# Substitutions in a nanobody against a CoA-binding protein

The nanobody covered a surface made of part of a helix, a short strand and neighbouring loops, where hydrophobic side chains lay among charged ones. The target was a CoA-binding protein, or possibly one domain of it, from candidate-phyla bacteria. All structures and all effects of sequence changes were computed, not measured.

Target: MKIALFGASPRPDSLALKIQNHTISWNQTFLPINPKYEEIDGIKTYPDLTSLPEMPDLVVFMTNPQISLTLLDQVATKKVKKVWFQPGSFDDSVISKAETLGLKINTTHCILVAPQNLVEEFVNKD

Starting nanobody: DVQLQESGGGLVQAGGSLRLSCAASGSPVSDLWIGWWRQAPGKEREFVARIKDPNNTKLADSVKGRFTISIDSAENTLALQMNRLKPEDTAVYYCFAQQTRLYWGQGTQVTVSS

This is the structural model for those sequences.
Amino acid sequence: MKIALFGASPRPDSLALKIQNHTISWNQTFLPINPKYEEIDGIKTYPDLTSLPEMPDLVVFMTNPQISLTLLDQVATKKVKKVWFQPGSFDDSVISKAETLGLKINTTHCILVAPQNLVEEFVNKD
Amino acid sequence: DVQLQESGGGLVQAGGSLRLSCAASGSPVSDLWIGWWRQAPGKEREFVARIKDPNNTKLADSVKGRFTISIDSAENTLALQMNRLKPEDTAVYYCFAQQTRLYWGQGTQVTVSS
Repeated sequence: MKIALFGASPRPDSLALKIQNHTISWNQTFLPINPKYEEIDGIKTYPDLTSLPEMPDLVVFMTNPQISLTLLDQVATKKVKKVWFQPGSFDDSVISKAETLGLKINTTHCILVAPQNLVEEFVNKD
Repeated sequence: DVQLQESGGGLVQAGGSLRLSCAASGSPVSDLWIGWWRQAPGKEREFVARIKDPNNTKLADSVKGRFTISIDSAENTLALQMNRLKPEDTAVYYCFAQQTRLYWGQGTQVTVSS
């Protein structure tokens, strides 16, 4: 499973860095996205979704809702179908746009506490 | 596909040294973001060190000044020299390589006794 993260961060106490370490512990490919950084803890970081070397299976949002709303255009353009919103990354406008774009979304679970098989089912379900 | 095999783990007294090795196949190490992560019991994996070339290395703050990372392009291997080991360094050490995806070795156990 290939997981991309909008809002990746190198800060030691950040939830974004915890998500990176958590998904790496699943032996998954992690693709951090933040134009501010070239690498985060030795993992190559990308400025946007279009610069990824492969299509992700899942896009996770750790951005504020205003930024999340704008970034959904990249998700639609790259034809990624599965989106996972972390708490605080969405509002009603973000949800409406994601649904209008035909995306399958999670708004109910934090990836740090969700069982790995629940995330895998979400990604693999058509 | 890239394959990675770690060696050199073992039991060592606090203050001692170990040298870990990672043999790579399927790609030259010079084409890889390659390094080490570790996982202590009950914890998630954490970054230790990575190398792109001899002049482009990064170490985690917790090991900086004690650990050294290096590559041998002729042998296609990665090494981690670990000095002044502490009990907190006890973990399974994983070699990783990043190309289009992450590749992991099976890990080698390092145990530091007090």

Numbering is sequential along each chain and follows no antibody scheme.

In the starting model, the binder's framework supplied much of the interface. Its W37, F47 and W104 rested against target I24, N27 and D41 to I43, while its E44 and R45 hydrogen-bonded to target H22, S25 and N27. Each mutant was built on the best design so far, called the reference, and compared with it.

## R50→E and T100→Y

The mutant with R50→E and T100→Y had lower predicted affinity than the reference. In CDR2, R50 had formed a salt bridge with target E39, while T100 in CDR3 had only grazed target P53 and E54. The mutant could not be placed reliably. Charge repulsion and the bulk of tyrosine were both possible causes.

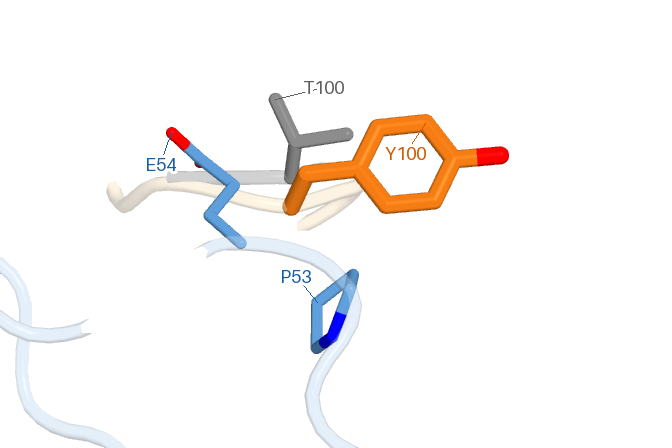
T100→Y near target P53 and E54, with the mutant laid onto the reference pose; in close-ups the old side chain is gray, the new one orange and target residues blue. Each close-up shows one of several predicted models, with close polar atoms joined by dashes; the text goes by what most predictions agree on, which may be fewer bonds.

## W33→E

Between the reference and the W33→E mutant, the reference was predicted to bind better. The CDR1 tryptophan had lain against target E39 and K44, and no dependable pose emerged without it. Glutamate probably lacked the broad surface needed there, and it would also bring a negative charge close to E39.

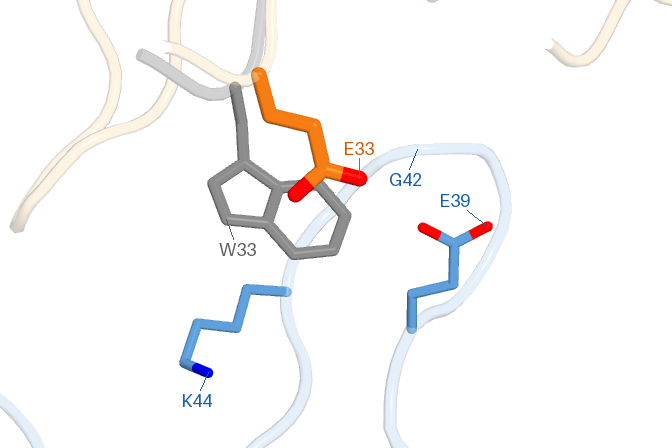
W33→E beside target E39, G42 and K44.

## R50→E

Adding R50→E alone was expected to weaken binding. The salt bridge partner of target E39 became another acid, and the binding mode turned uncertain. This substitution was therefore unfavorable even without a tyrosine at position 100.

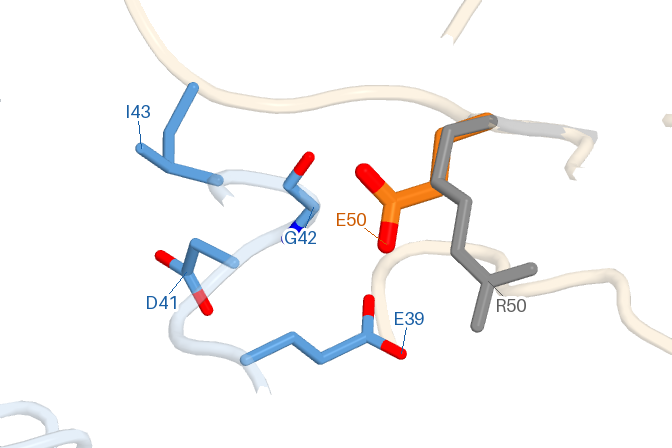
R50→E laid onto the reference pose, near target E39, D41, G42 and I43.

## R50→K

After R50→K, predicted binding was reduced. Lysine kept the positive charge but gave no trustworthy pose. Pairing with target E39 seemed to need more than charge, perhaps arginine's longer reach or its flat guanidinium group, which can donate hydrogen bonds to both carboxylate oxygens.

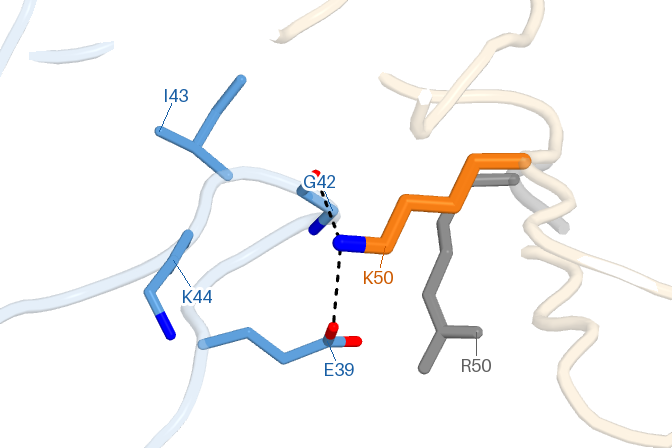
R50→K near target E39, G42, I43 and K44.

## K58→N and R101→S

The prediction was that K58→N with R101→S weakened binding. K58 in CDR2 had brushed target E39 and D41, and R101 in CDR3 had leaned on target T29. The mutant's placement was unresolved. Losing positive charge opposite an acidic surface may have mattered, but neither substitution was isolated.

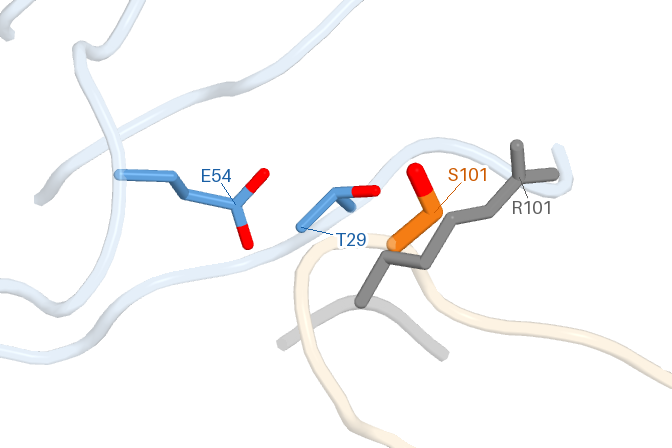
R101→S near target T29 and E54.

## R50→I

Modelled engagement of the target waned with R50→I. Isoleucine is short, branched and nonpolar, so it could not replace the salt bridge to target E39. No convincing pose suggested that hydrophobic contact made up the difference.

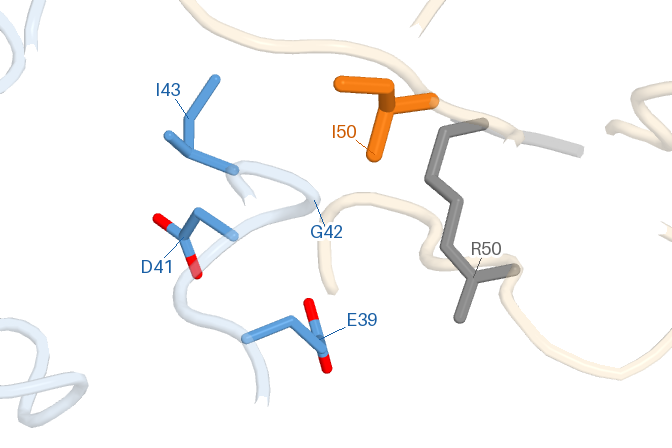
R50→I near target E39, D41, G42 and I43.

## R50→Q and Q98→M

Predicted affinity was lower for the mutant carrying R50→Q and Q98→M. Q98 in CDR3 had rested on target K44 and hydrogen-bonded to its backbone. Methionine lacks that amide, and glutamine at position 50 has no charge to offer target E39. Either loss could have explained why the pose became unclear, and the reference remained the starting design.

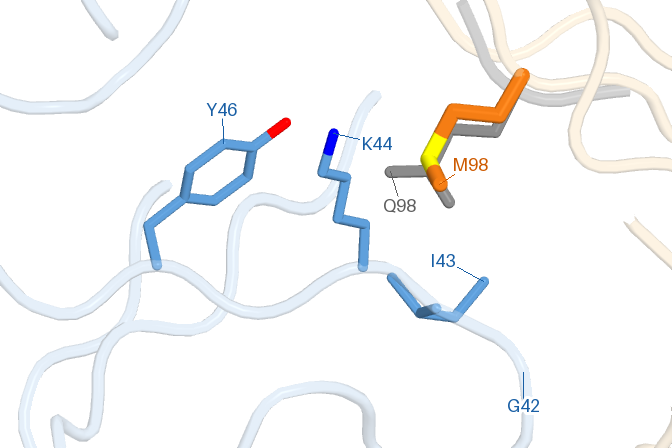
Q98→M laid onto the reference pose, near target G42, I43, K44 and Y46.

## Q99→G and T100→S

The mutant with Q99→G and T100→S was predicted to be a better binder than the reference. In CDR3, Q99 had made no consistent contact, whereas G99 just reached target Y46 and P53. S100 grazed target P53 and E54, as threonine had. Such faint contacts did not explain the gain, although smaller residues may have let the loop settle more easily. Both substitutions were carried forward.

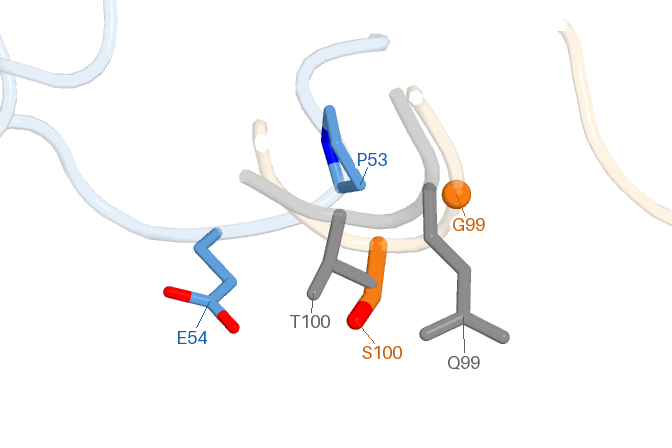
Q99→G and T100→S near target P53 and E54.

## F96→Y

Adding F96→Y was expected to tighten binding. At the base of CDR3, phenylalanine had only skimmed target G42 and I43. Tyrosine kept the ring and added a hydroxyl, and it hydrogen-bonded to the backbone of G42. That bond plausibly accounted for the gain, and the mutant became the reference.

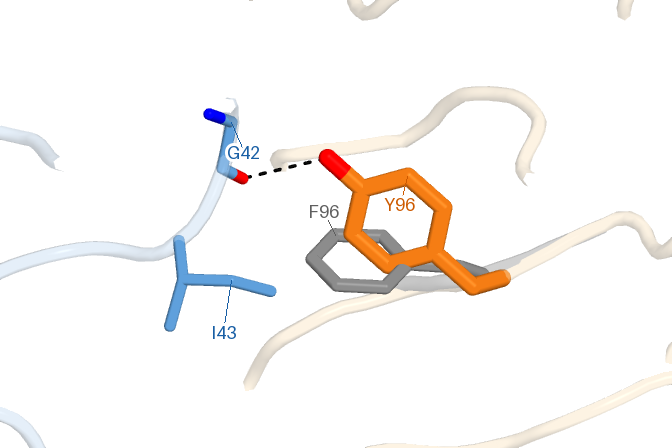
F96→Y beside target G42 and I43.

## Q98→Y and R101→S

After Q98→Y and R101→S, predicted binding fell sharply. Q98 had fitted against target I43 and K44 while bonding to the K44 backbone, and R101 had touched target T29. The mutant had no credible pose. A rigid ring may have been a poor replacement for the slender glutamine, though the serine could also have contributed.

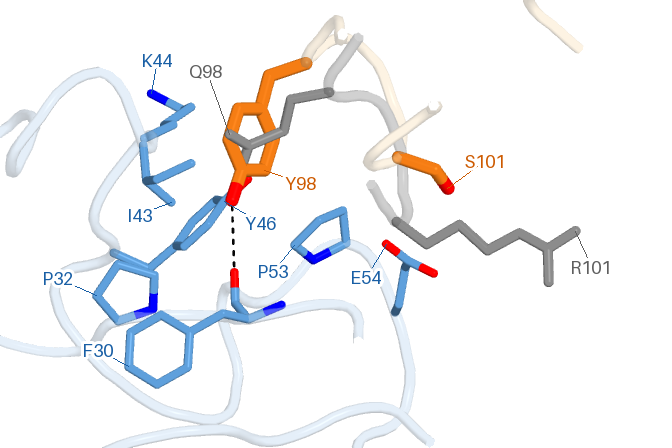
Q98→Y and R101→S, with target I43, K44, Y46, P53 and E54 among the residues drawn.

## K52→T and L102→V

The prediction was that K52→T with L102→V strengthened binding. Position 52 in CDR2 made no lasting target contact before or after. In CDR3, L102 had contacted target T29 and I43, with a backbone hydrogen bond to T29. The shorter V102 stayed against T29 but made a backbone hydrogen bond with target E54 instead.

Other contacts shifted too. Binder W33 gained contact with target I43, binder E44 with target N21, and binder Q98 formed a hydrogen bond to target Y46. Meanwhile, binder Y96 lost its bond to target G42, and binder S100 lost the packing and hydrogen bond it had by then made with target E54. The gain may have come from this overall resettling and could not be assigned to one substitution. Both were kept.

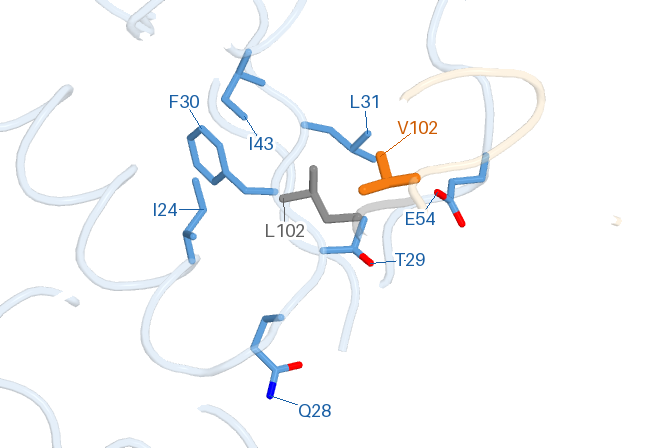
L102→V, with target T29, L31, I43 and E54 among the residues drawn.

## R50→E and R101→K

Modelled engagement dropped steeply with R50→E and R101→K. In this reference, R101 lay against target E54 and formed a salt bridge with it, while R50 still paired with target E39. The mutant could not be positioned with confidence. Since R50→E had already been unfavorable alone, little could be learned about the lysine.

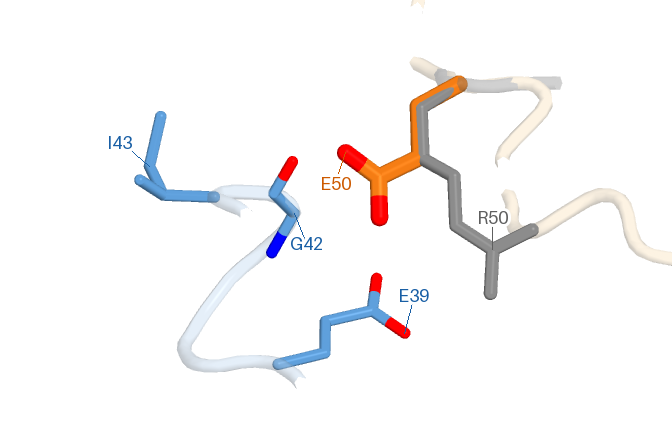
R50→E laid onto the reference pose, near target E39, G42 and I43.

## Y96→I

The Y96→I mutant had far lower predicted affinity. Y96 now rested on target I43 without its earlier hydrogen bond, yet replacing it left no reliable pose. Isoleucine is also hydrophobic, which suggested that the size and flat shape of the ring mattered.

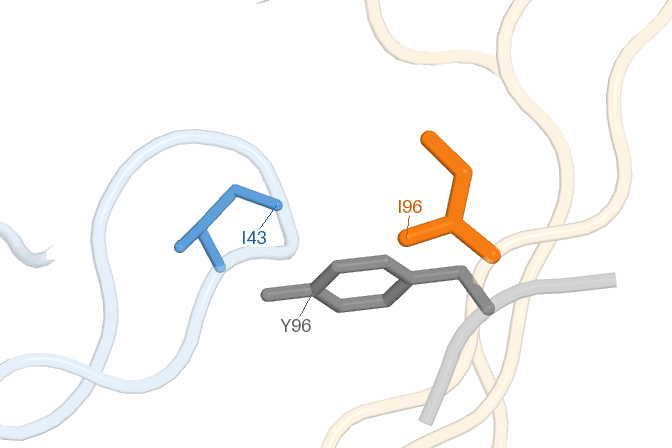
Y96→I beside target I43.

## G99→A

Between the reference and the G99→A mutant, the reference was predicted to bind much better. Alanine grazed target P53 just as glycine had, but binder E44 lost contact with target N21 and binder Q98 with target I43. Nothing at position 99 itself explained so large an effect. Glycine may have allowed a CDR3 backbone shape that is harder to adopt with a side chain, whether alanine or the original glutamine.

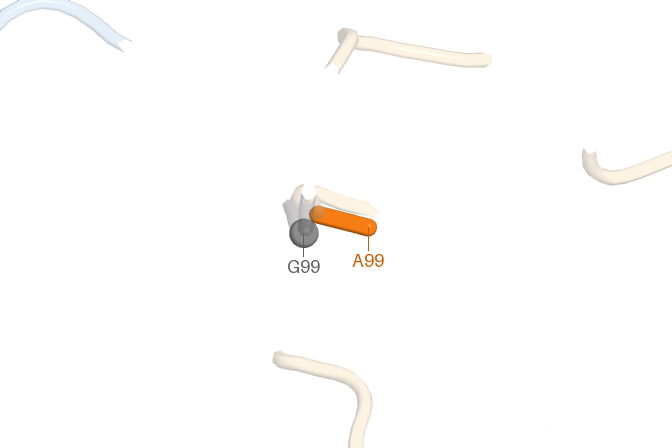
G99→A, with no target residue close enough to be drawn.

## W33→Q and R101→Y

Adding W33→Q and R101→Y was expected to make binding far weaker. W33 had spanned target E39, G42, I43 and K44 and hydrogen-bonded to the G42 backbone, while R101 had paired with target E54. The resulting pose was uncertain. Loss of the indole was a likely contributor, in line with W33→E, but the tyrosine's share was unknown.

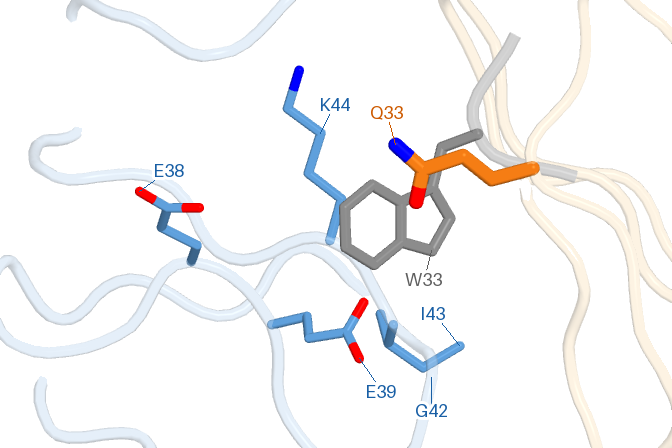
W33→Q near target E38, E39, G42, I43 and K44.

## Y96→T and G99→D

After Y96→T and G99→D, predicted binding was greatly reduced, and no dependable pose remained. Threonine removed the ring that had lain on target I43, and aspartate replaced the flexible glycine near target P53. Each position had already proved sensitive alone, so both may have contributed.

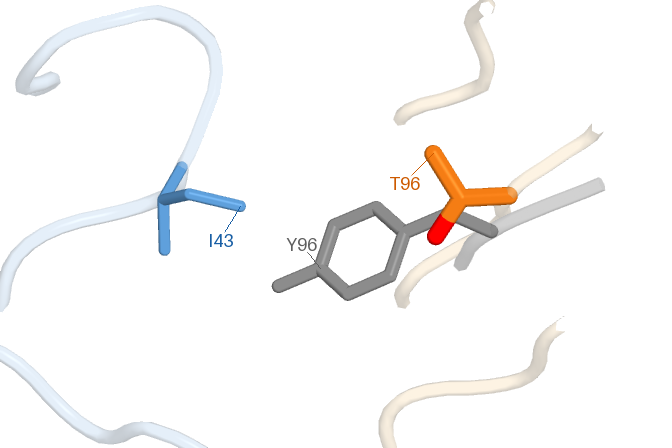
Y96→T beside target I43.

## R50→N and R101→Y

The prediction was that R50→N with R101→Y weakened binding severely. The pair removed the salt bridges to target E39 and E54, and the mutant found no well-defined placement. The short, neutral asparagine fitted the pattern of unfavorable replacements at position 50, while the tyrosine's effect again could not be separated.

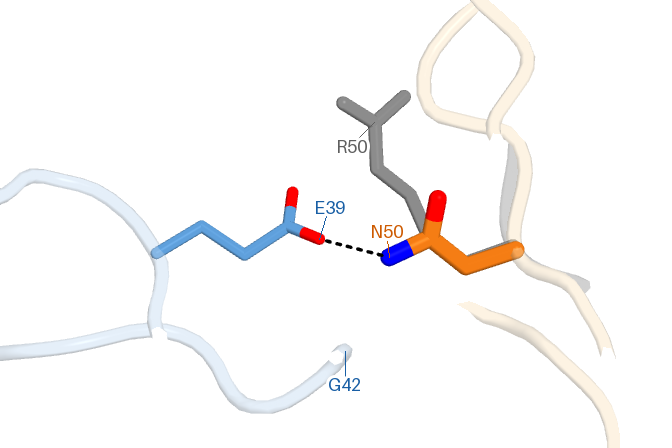
R50→N near target E39 and G42.

## K58→R and R101→A

Modelled engagement intensified with K58→R and R101→A. R58 only brushed target E39, as lysine had. A101 gave up the salt bridge to target E54 and lightly touched P53 and E54. The contacts did not explain the gain, but that salt bridge was evidently dispensable here, perhaps because exposed ion pairs often barely repay the cost of shedding water. Both substitutions were carried forward.

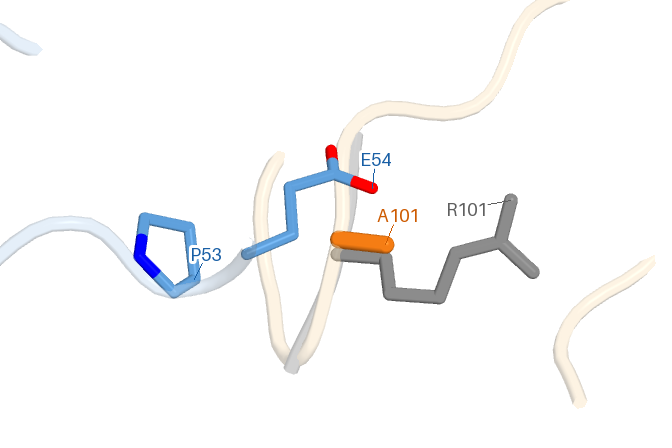
R101→A near target P53 and E54.

## R58→Y and S100→V

The mutant with R58→Y and S100→V had much lower predicted affinity. R58 had been at the fringe of target E39, and S100 at the fringe of target P53 and E54. No reliable pose was obtained, which such light contacts did not explain. Lost charge or a branched residue constraining CDR3 could have been responsible.

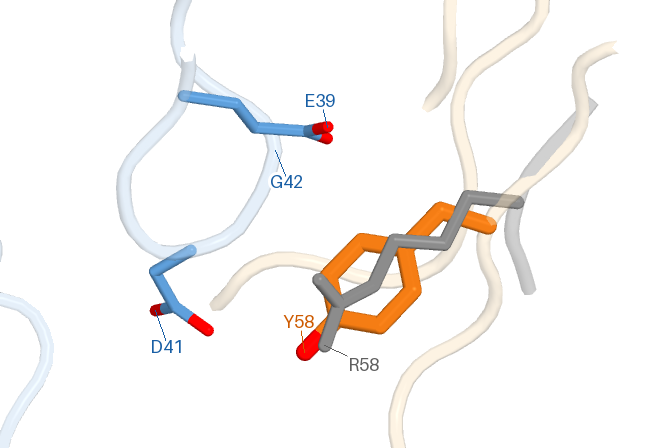
R58→Y near target E39, D41 and G42.

## The resulting design and the target's preferences

The best design overall carried K52→T, K58→R, F96→Y, Q99→G, T100→S, R101→A and L102→V. It was predicted to bind far better than the starting nanobody, with a confidently modelled interface.

Final nanobody: DVQLQESGGGLVQAGGSLRLSCAASGSPVSDLWIGWWRQAPGKEREFVARITDPNNTRLADSVKGRFTISIDSAENTLALQMNRLKPEDTAVYYCYAQGSAVYWGQGTQVTVSS

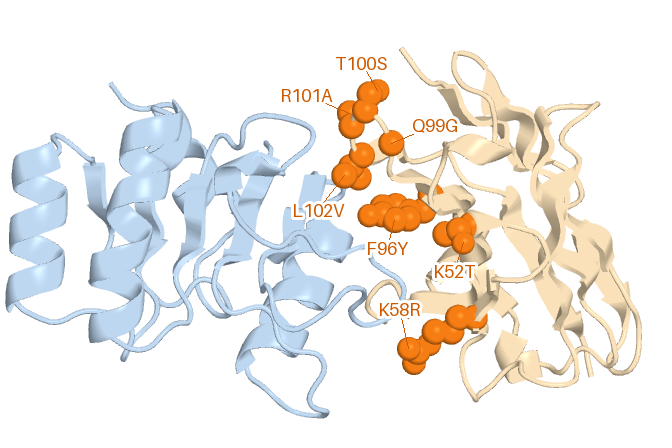
The whole final complex, with the target pale blue, the binder pale orange and side chains that differ from the start as orange spheres.

The predictions favored a binder that gripped the target loop from E39 to Y46. They called for arginine at binder position 50 to pair with target E39, tryptophan at 33 to cover that loop, and an aromatic ring at 96, preferably tyrosine, against target I43. Glutamine at 98 bonded to target Y46 and the K44 backbone, though it was never replaced alone. The binder's framework residues W37, E44, R45, F47 and W104 covered target N21, I24, S25, N27 and D41 to I43, but were not varied.

Near target T29, P53 and E54, the predictions favored a compact CDR3 with glycine at 99, followed by serine, alanine and valine, and tolerated either lysine or arginine at 58 near target E39. Apart from the glycine, those preferences rested on paired substitutions. The changes to avoid were replacing R50, even with lysine, removing the rings at 33 or 96, and adding a side chain at 99.